# Nanobody mutations at the interface with a Pcc1-like subunit

Our target is the KEOPS complex Pcc1-like subunit from Methanosarcinales: MKLSSESVILMDDPEAVYRSILPELESTVTDRSSVDVEVRESSLVMRVSSDDIISMRSTLNTWLRLIQIAHDVCVVGRSAFKGA

Our starting binder is this nanobody, numbered sequentially along its chain: EVQLVESGGGLVQPGGSLTLSCAASGFTFSNYVMAWYRQAPGKKRELVAGITARGRTVYMDSVKGRFTISRDNAKNSVYLQMNSLRAEDTAVYYCATDLNYYGGIVVNDPDLLWGQGTLVTVSS

A model of the two together, with the target as the first chain:
């Protein structure tokens, strides 16, 4: 049985965050789950497909944290360039 | 303490208008994405509208063109202007934010910060 989830994450700079996580998306391969990320005007949409609930929860938690870290880095990077 | 307090709900006729308000305290309001959700009896709570720190907005399809979300960072408040109200808009409306995602909201996260809710009834 294949599980699927769609998480919509509202944010100001979804394009910048997407570019920051793109290398991780391209390099991460597992047999139990897959992750796809789409950029929309004011959001990122993350779709996870997984074989079981344990893998689904693990994948969701991992990627939501990566997205948050990428967002924090983008905000800090913007401030540093502005103050240079 | 951290709080969201909704107000402005009430009884209104179909086609009428209401403005909901949400006052926030206990966190740096201007840095957070804010949203309105609603829950009709027997249904899941659903996103109605969201607004980012810089004013980008999103709406569910059924309310586009009828509802407008806005924010006033000086008053730590977010608003929902509801026009052309319909019976299916009847629900408890909740103001929400995601304290765990600085600058974002994970729309379906059950651990969002919620207010107590304000009831909107659309009935003739």
């Amino acid at each position: 049985m294949k599980l699927s989830s769609e998480s919509v994450i509202l944010m100001d700079d979804p394009e910048a965050v997407y570019r920051s996580i793109l290398p991780e998306l391209e390099s991460t391969v597992t047999d139990r789950s897959s992750v796809d990320v789409e950029v929309r005007e004011s959001s990122l949409v993350m779709r996870v497909s997984s074989d079981d609930i344990i893998s689904m929860r693990s994948t969701l938690n991992t990627w939501l944290r990566l997205i948050q870290i990428a967002h924090d880095v983008c905000v800090v990077g913007r401030s540093a360039f502005k103050g240079a | 303490e951290v709080q969201l307090v909704e107000s402005g709900g009430g009884l209104v006729q179909p086609g009428g208008s209401l403005t909901l308000s949400c006052a926030a305290s206990g966190f740096t309001f201007s840095n957070y994405v804010m949203a309105w959700y609603r829950q009709a009896p027997g249904k899941k709570r659903e996103l109605v509208a969201g607004i980012t720190a810089r004013g980008r907005t999103v709406y569910m399809d059924s309310v586009k063109g009828r509802f407008t979300i806005s924010r006033d960072n000086a008053k730590n408040s977010v608003y929902l202007q509801m026009n052309s109200l319909r019976a299916e808009d009847t629900a408890v409306y909740y103001c929400a934010t995601d304290l765990n995602y600085y600058g974002g909201i994970v729309v379906n996260d059950p651990d969002l910060l919620w207010g107590q809710g304000t009831l909107v009834t659309v009935s003739s």

Every structure and binding effect here is predicted by computer, and none is measured in a laboratory.

1. We begin with Y101→D in the binder's CDR3 loop, where the tyrosine rests against the target's Q68. Should this mutation be made, recognition of the target is predicted to deteriorate. The mutant has no reliable placement on the target, perhaps because a short, charged side chain cannot replace the ring's packing. We keep the starting design.

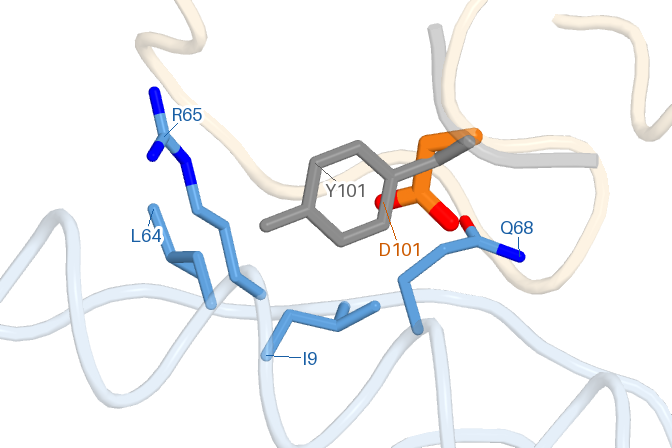
Y101→D laid onto the earlier design's pose, with the old side chain gray, the new one orange, and target residues I9, L64, R65 and Q68 blue. Only one of the repeated predictions is pictured each time, with dashes for its possible hydrogen bonds; the description keeps to bonds found in a majority of the models.

2. In CDR2, G50→E replaces a glycine that just grazes the target's L10. The model says this weakens the interface. No dependable bound arrangement emerges. Glutamate probably brings too much bulk and charge next to a hydrophobic leucine, and the glycine stays.

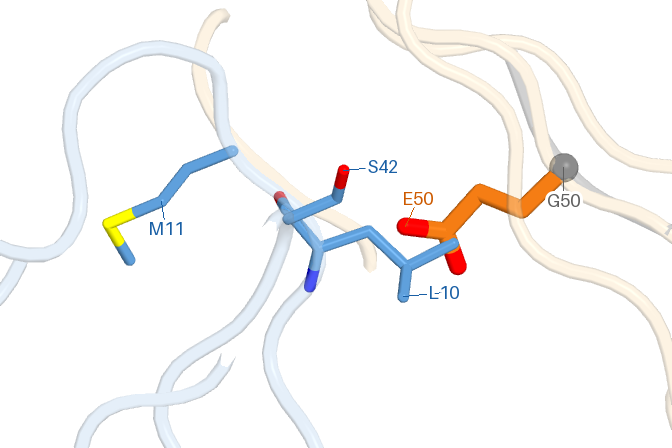
G50→E laid onto the earlier pose, with target residues L10, M11 and S42.

3. Nearby, T52→R changes a threonine that lies against the target's M11 and D12 and hydrogen-bonds to D12. Predicted binding after this mutation: reduced. Arginine might seem a natural partner for aspartate, but the model cannot place this mutant with confidence. The long side chain likely does not fit where threonine does.

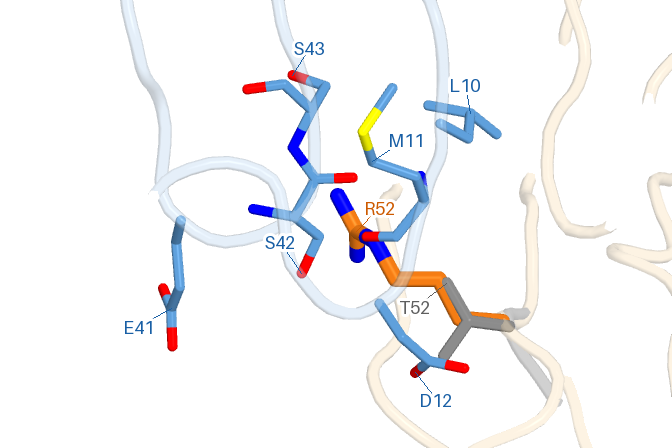
T52→R laid onto the earlier pose, with target residues including M11, D12, E41 and S42.

4. Also in CDR2, R54→S replaces an arginine that forms salt bridges with the target's D12 and D13, and a backbone hydrogen bond with D12. What happens to computed binding is that it stays about level. Serine keeps the backbone bond and adds its own hydrogen bond to D12, while the binder's N100 gains a backbone bond to the target's Q68. These may offset the lost salt bridges. With no clear gain, we retain arginine.

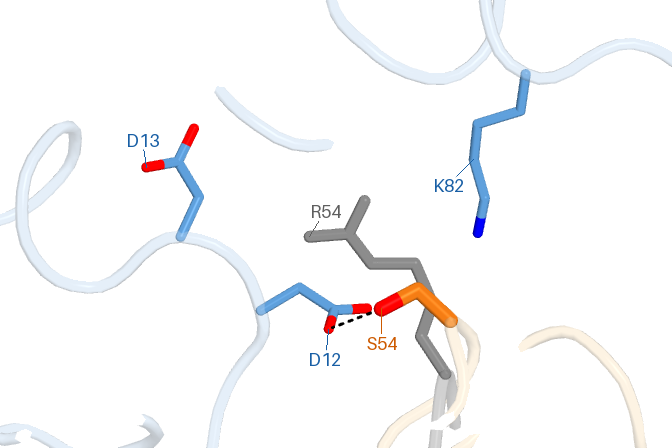
R54→S, with target residues D12, D13 and K82.

5. Back in CDR3, I105→L alters a residue whose backbone hydrogen-bonds to the backbone of L10, in a target strand. Should we make this swap, recognition is expected to improve. Leucine preserves that bond and also packs against L10, and the bond from binder N100 to target Q68 appears here too. Branching farther from the backbone may let leucine reach its neighbor more easily. This mutant becomes the best design so far.

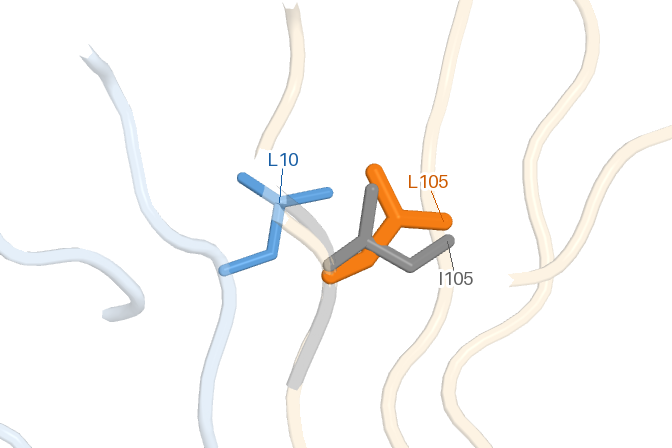
I105→L, with target residue L10.

6. On that background we try Y101→N. The tyrosine now touches the target's I9, I67 and Q68 and hydrogen-bonds to the Q68 backbone. The model says the mutation greatly weakens the interface. It finds no convincing pose, which suggests that a small polar side chain, even an uncharged one, suits this partly hydrophobic patch poorly.

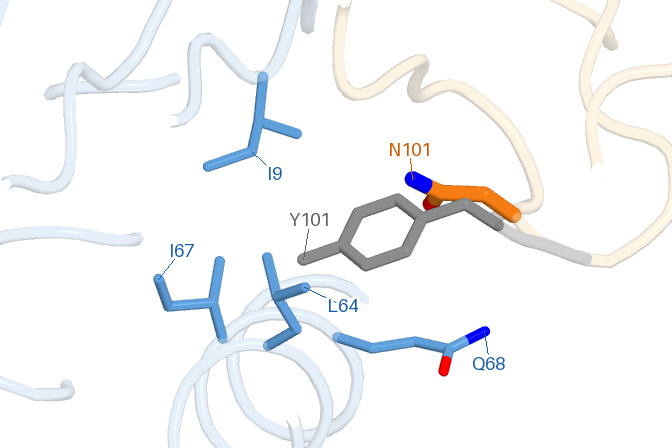
Y101→N laid onto the earlier pose, with target residues I9, L64, I67 and Q68.

7. With T52→H, a ring replaces the threonine that sits against the target's M11 and bonds to D12. Predicted binding afterward: sharply reduced. The complex is too uncertain for us to read contacts. Histidine can form hydrogen bonds, but it may be too bulky this close to the target's loop.

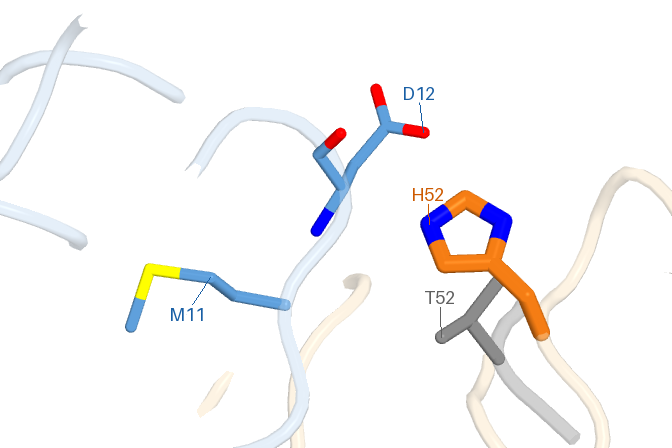
T52→H, with target residues M11 and D12.

8. T52→N puts an amide in place of that same threonine, beside the target's M11 and D12. What happens to modelled binding is that it falls steeply. Again there is no trustworthy pose. Arginine, histidine and asparagine can all donate hydrogen bonds, so the likely requirement is threonine's particular geometry, a hydroxyl and a methyl held close to the backbone.

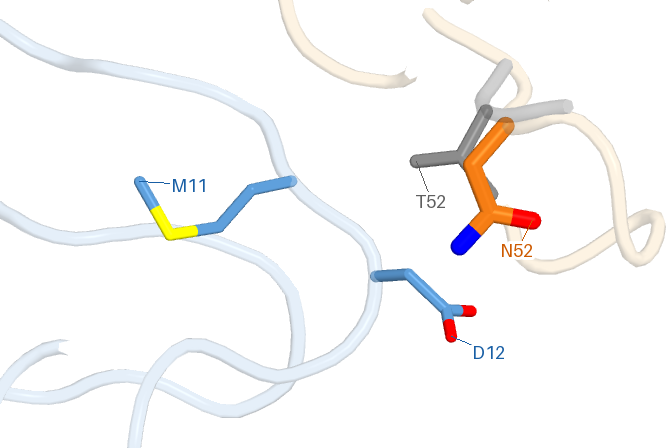
T52→N, with target residues M11 and D12.

9. Y101→L puts an aliphatic side chain where the ring contacts the target's I9, I67 and Q68. Should this change be made, predicted recognition will continue essentially unaltered. Leucine touches only Q68 and lacks the hydrogen bond. Set beside aspartate and asparagine, it suggests that hydrophobic bulk matters more here than the hydroxyl. The best design so far keeps its tyrosine.

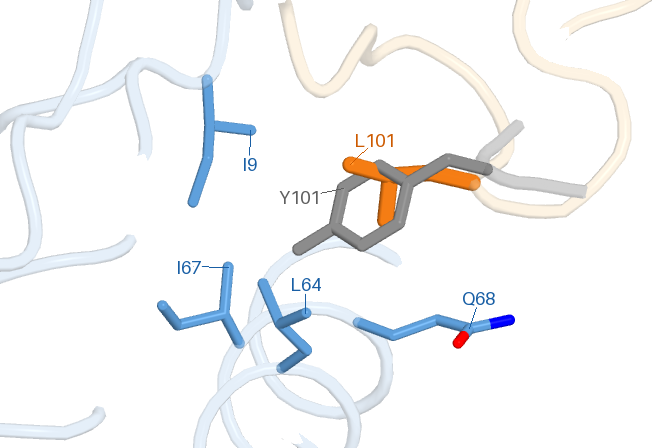
Y101→L, with target residues I9, L64, I67 and Q68.

10. Next door, Y102→P replaces a tyrosine whose backbone hydrogen-bonds to H71 on a target helix. The model says this greatly strengthens the interface. Proline itself makes no lasting contact, but the binder's Y101 gains a hydrogen bond to H71, and its A53 regains a backbone bond to the target's D12. Proline restricts the backbone, so it may hold CDR3 in a favorable shape, though the contacts alone do not explain so large a gain. We carry it forward with L105.

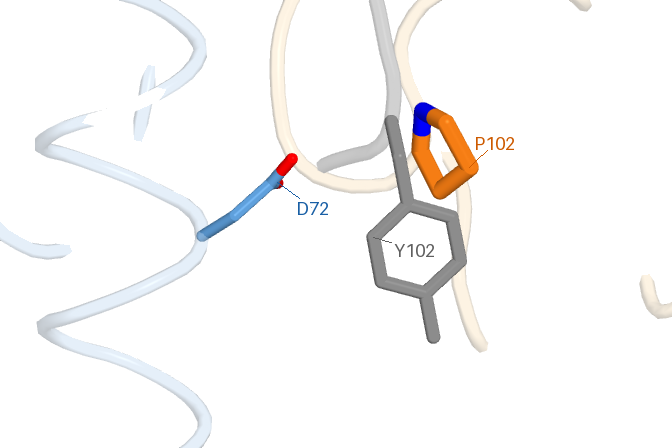
Y102→P, with target residue D72.

11. N100→R changes a CDR3 asparagine whose backbone bonds to the target's Q68. Computed binding after the mutation: much reduced. Arginine only brushes Q68, and the binder's Y101 loses its packing against the target's I9 and H71, along with its hydrogen bond to H71. The damage seems to spread through the loop by unseating a neighbor, and we keep asparagine.

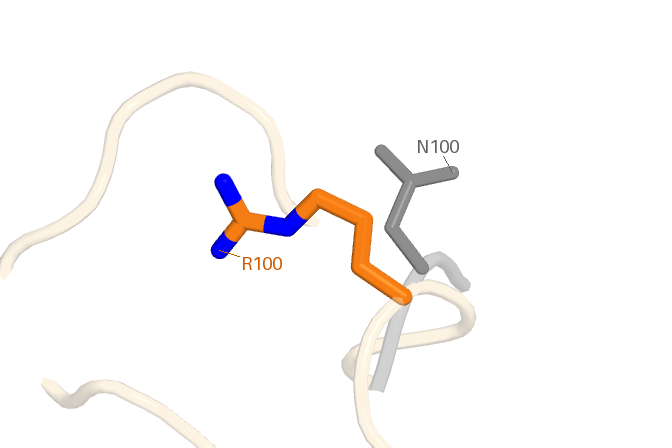
N100→R, with no target residue close enough to be drawn.

12. L105→W enlarges the binder's leucine that meets the target's L10 through both backbone and side chain. What happens to predicted binding is that it drops a long way. The mutant finds no well-defined place on the target. Isoleucine and leucine both allow the backbone pairing, so tryptophan's double ring is plausibly too large for it.

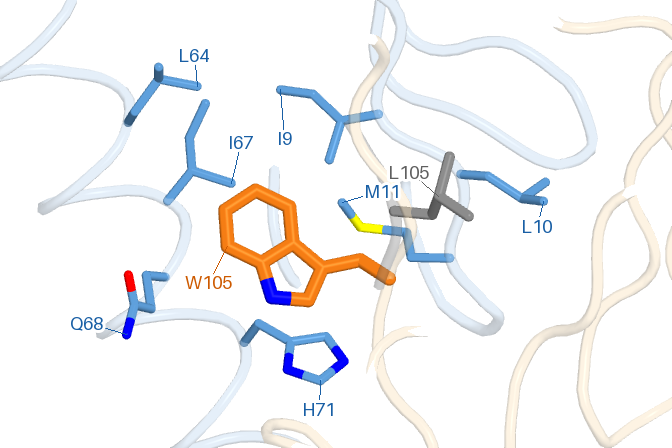
L105→W, with target residues including I9, L10, M11 and H71.

13. G104→T adds a side chain to a CDR3 glycine that scarcely reaches the target's L10 and H71. Should it be added, recognition is expected to remain much the same. Threonine contacts the target's I9, M11, Q68 and H71 and hydrogen-bonds to Q68, and the binder's G103 gains a backbone bond to H71. However, binder N100 loses its bond to Q68, and binder Y101 loses its I9 contact and H71 bond. The gains and losses may cancel, and we do not adopt the mutation.

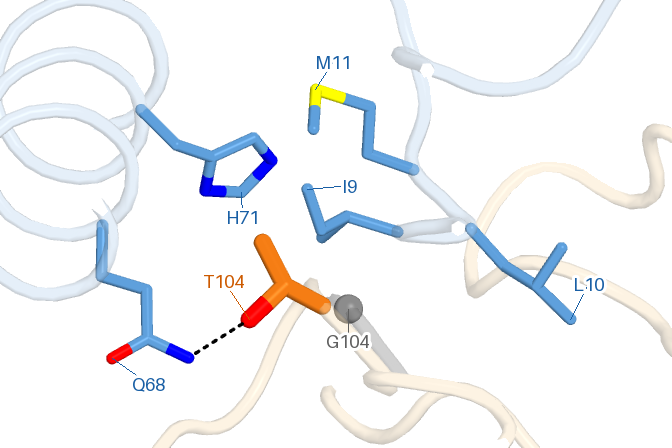
G104→T, with target residues I9, L10, M11, Q68 and H71.

14. G104→L starts from that same glycine, with its faint contact to the target's L10 and H71. The model says leucine strengthens the interface. It settles between the target's I9 and M11 on one side and the helix residues Q68 and H71 on the other. Binder N100 and Y101 suffer the same losses as with threonine, but binder R54 and Y101 now touch target R78 and L64, respectively, and binder P102 makes a backbone bond to Q68. A larger, nonpolar side chain probably fills this groove better. L104 joins the best design so far.

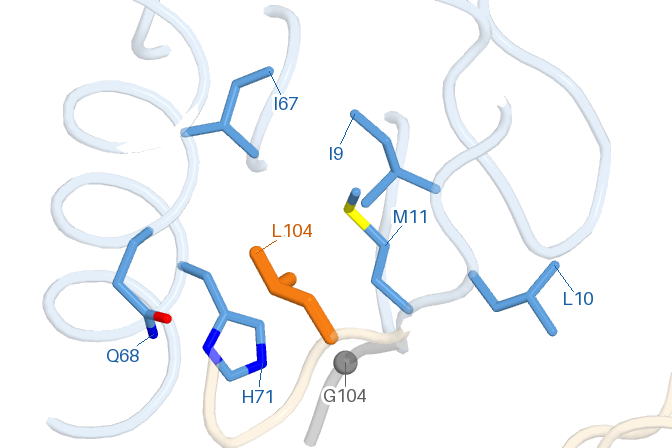
G104→L, with target residues I9, L10, M11, I67, Q68 and H71.

15. L104→Y puts an aromatic ring where leucine touches the target's I9, M11, Q68 and H71. Modelled binding after this exchange: greatly reduced. Tyrosine trades H71 for the target's I67 and hydrogen-bonds to the backbone of its L64, while the binder's R56 picks up contacts with target D12. These contacts do not explain the drop, although the rigid ring may strain the fit. Leucine stays.

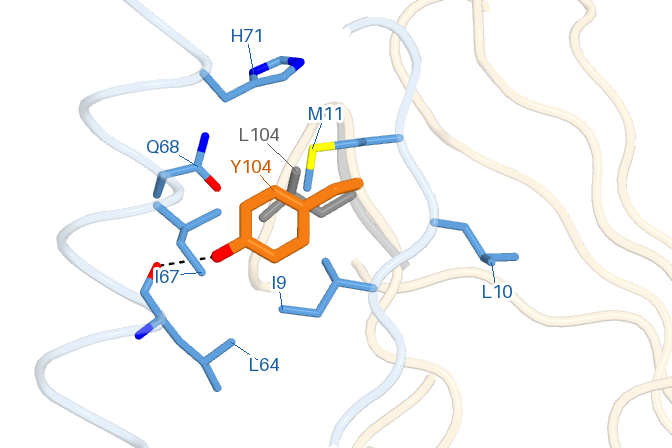
L104→Y, with target residues including I9, M11, L64, I67, Q68 and H71.

16. G103→I changes a CDR3 glycine that only skims the target's L10, M11 and H71. What happens to computed binding is that it goes down sharply. Isoleucine leans on H71, while the binder's L104 loses H71 and meets the target's I67. Binder V106 gains target L64, but binder P102 loses its bond to Q68 and binder R54 parts from R78. Glycine may be needed to let the loop turn and seat L104, and we keep it.

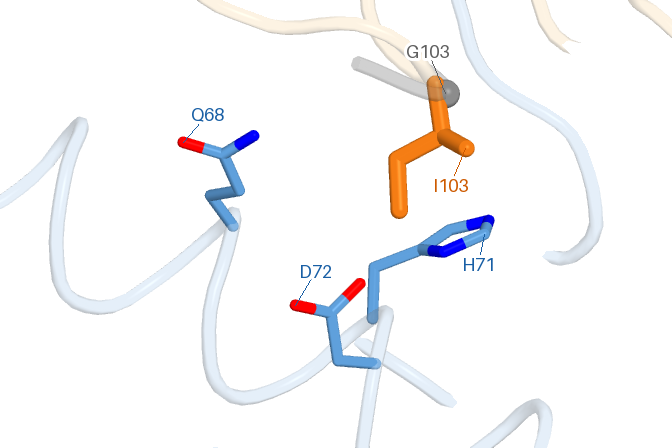
G103→I, with target residues Q68, H71 and D72.

17. V107→A trims a CDR3 valine that pairs backbone to backbone with the target's V8 and touches both V8 and L10. Should it be trimmed, predicted recognition will hardly change. Alanine keeps the bond and the packing with V8, although neither it nor the binder's L105 now packs against L10. Backbone pairing seems to matter more here than side-chain size. We retain valine.

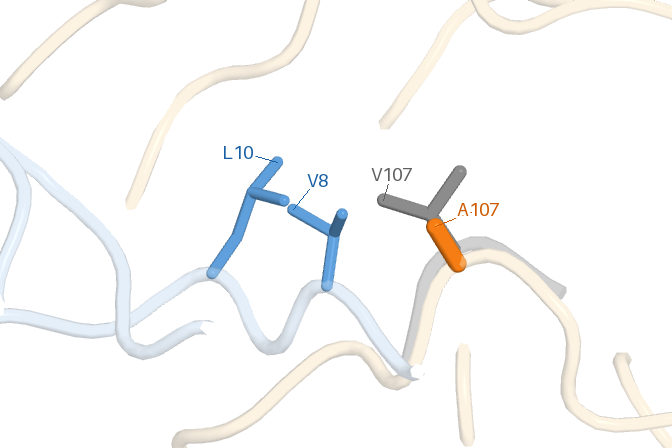
V107→A, with target residues V8 and L10.

The best design overall carries Y102→P, G104→L and I105→L. It is predicted to bind far better than the start, and its interface is modelled with confidence.

Here is its sequence: EVQLVESGGGLVQPGGSLTLSCAASGFTFSNYVMAWYRQAPGKKRELVAGITARGRTVYMDSVKGRFTISRDNAKNSVYLQMNSLRAEDTAVYYCATDLNYPGLLVVNDPDLLWGQGTLVTVSS

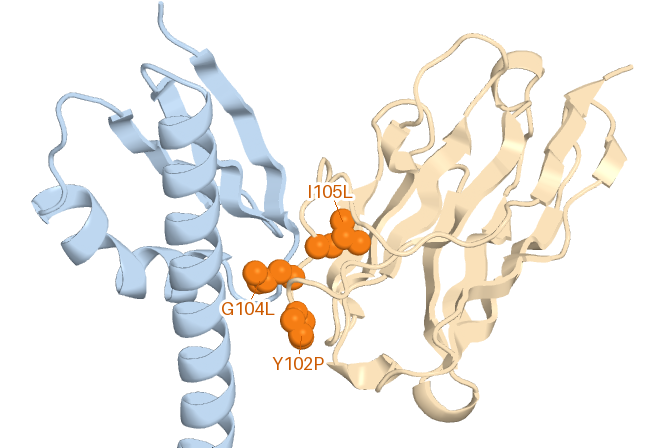
The whole final complex, with the target pale blue, the binder pale orange, and the side chains that differ from the start as orange spheres.

So what does this target want from a binder? The predictions favor a CDR3 that runs along the target's strand, with the backbones of binder positions 105 and 107 bonded to target L10 and V8. Leucine is the best of the residues tried at 105, while 107 accepts valine or alanine. They also favor leucine at 104, in the groove between strand and helix, and a substantial hydrophobic side chain, tyrosine or leucine, at 101. Asparagine at 100, proline at 102 and glycine at 103 probably shape the loop that presents them.

In CDR2, the predictions favor threonine at 52 against the target's M11 and D12, and glycine over glutamate at 50, whereas 54 can exchange its salt bridges for a serine hydrogen bond. They argue against small polar residues at 101, large aromatic rings at 104 and 105, and added bulk at 50, 52, 100 and 103.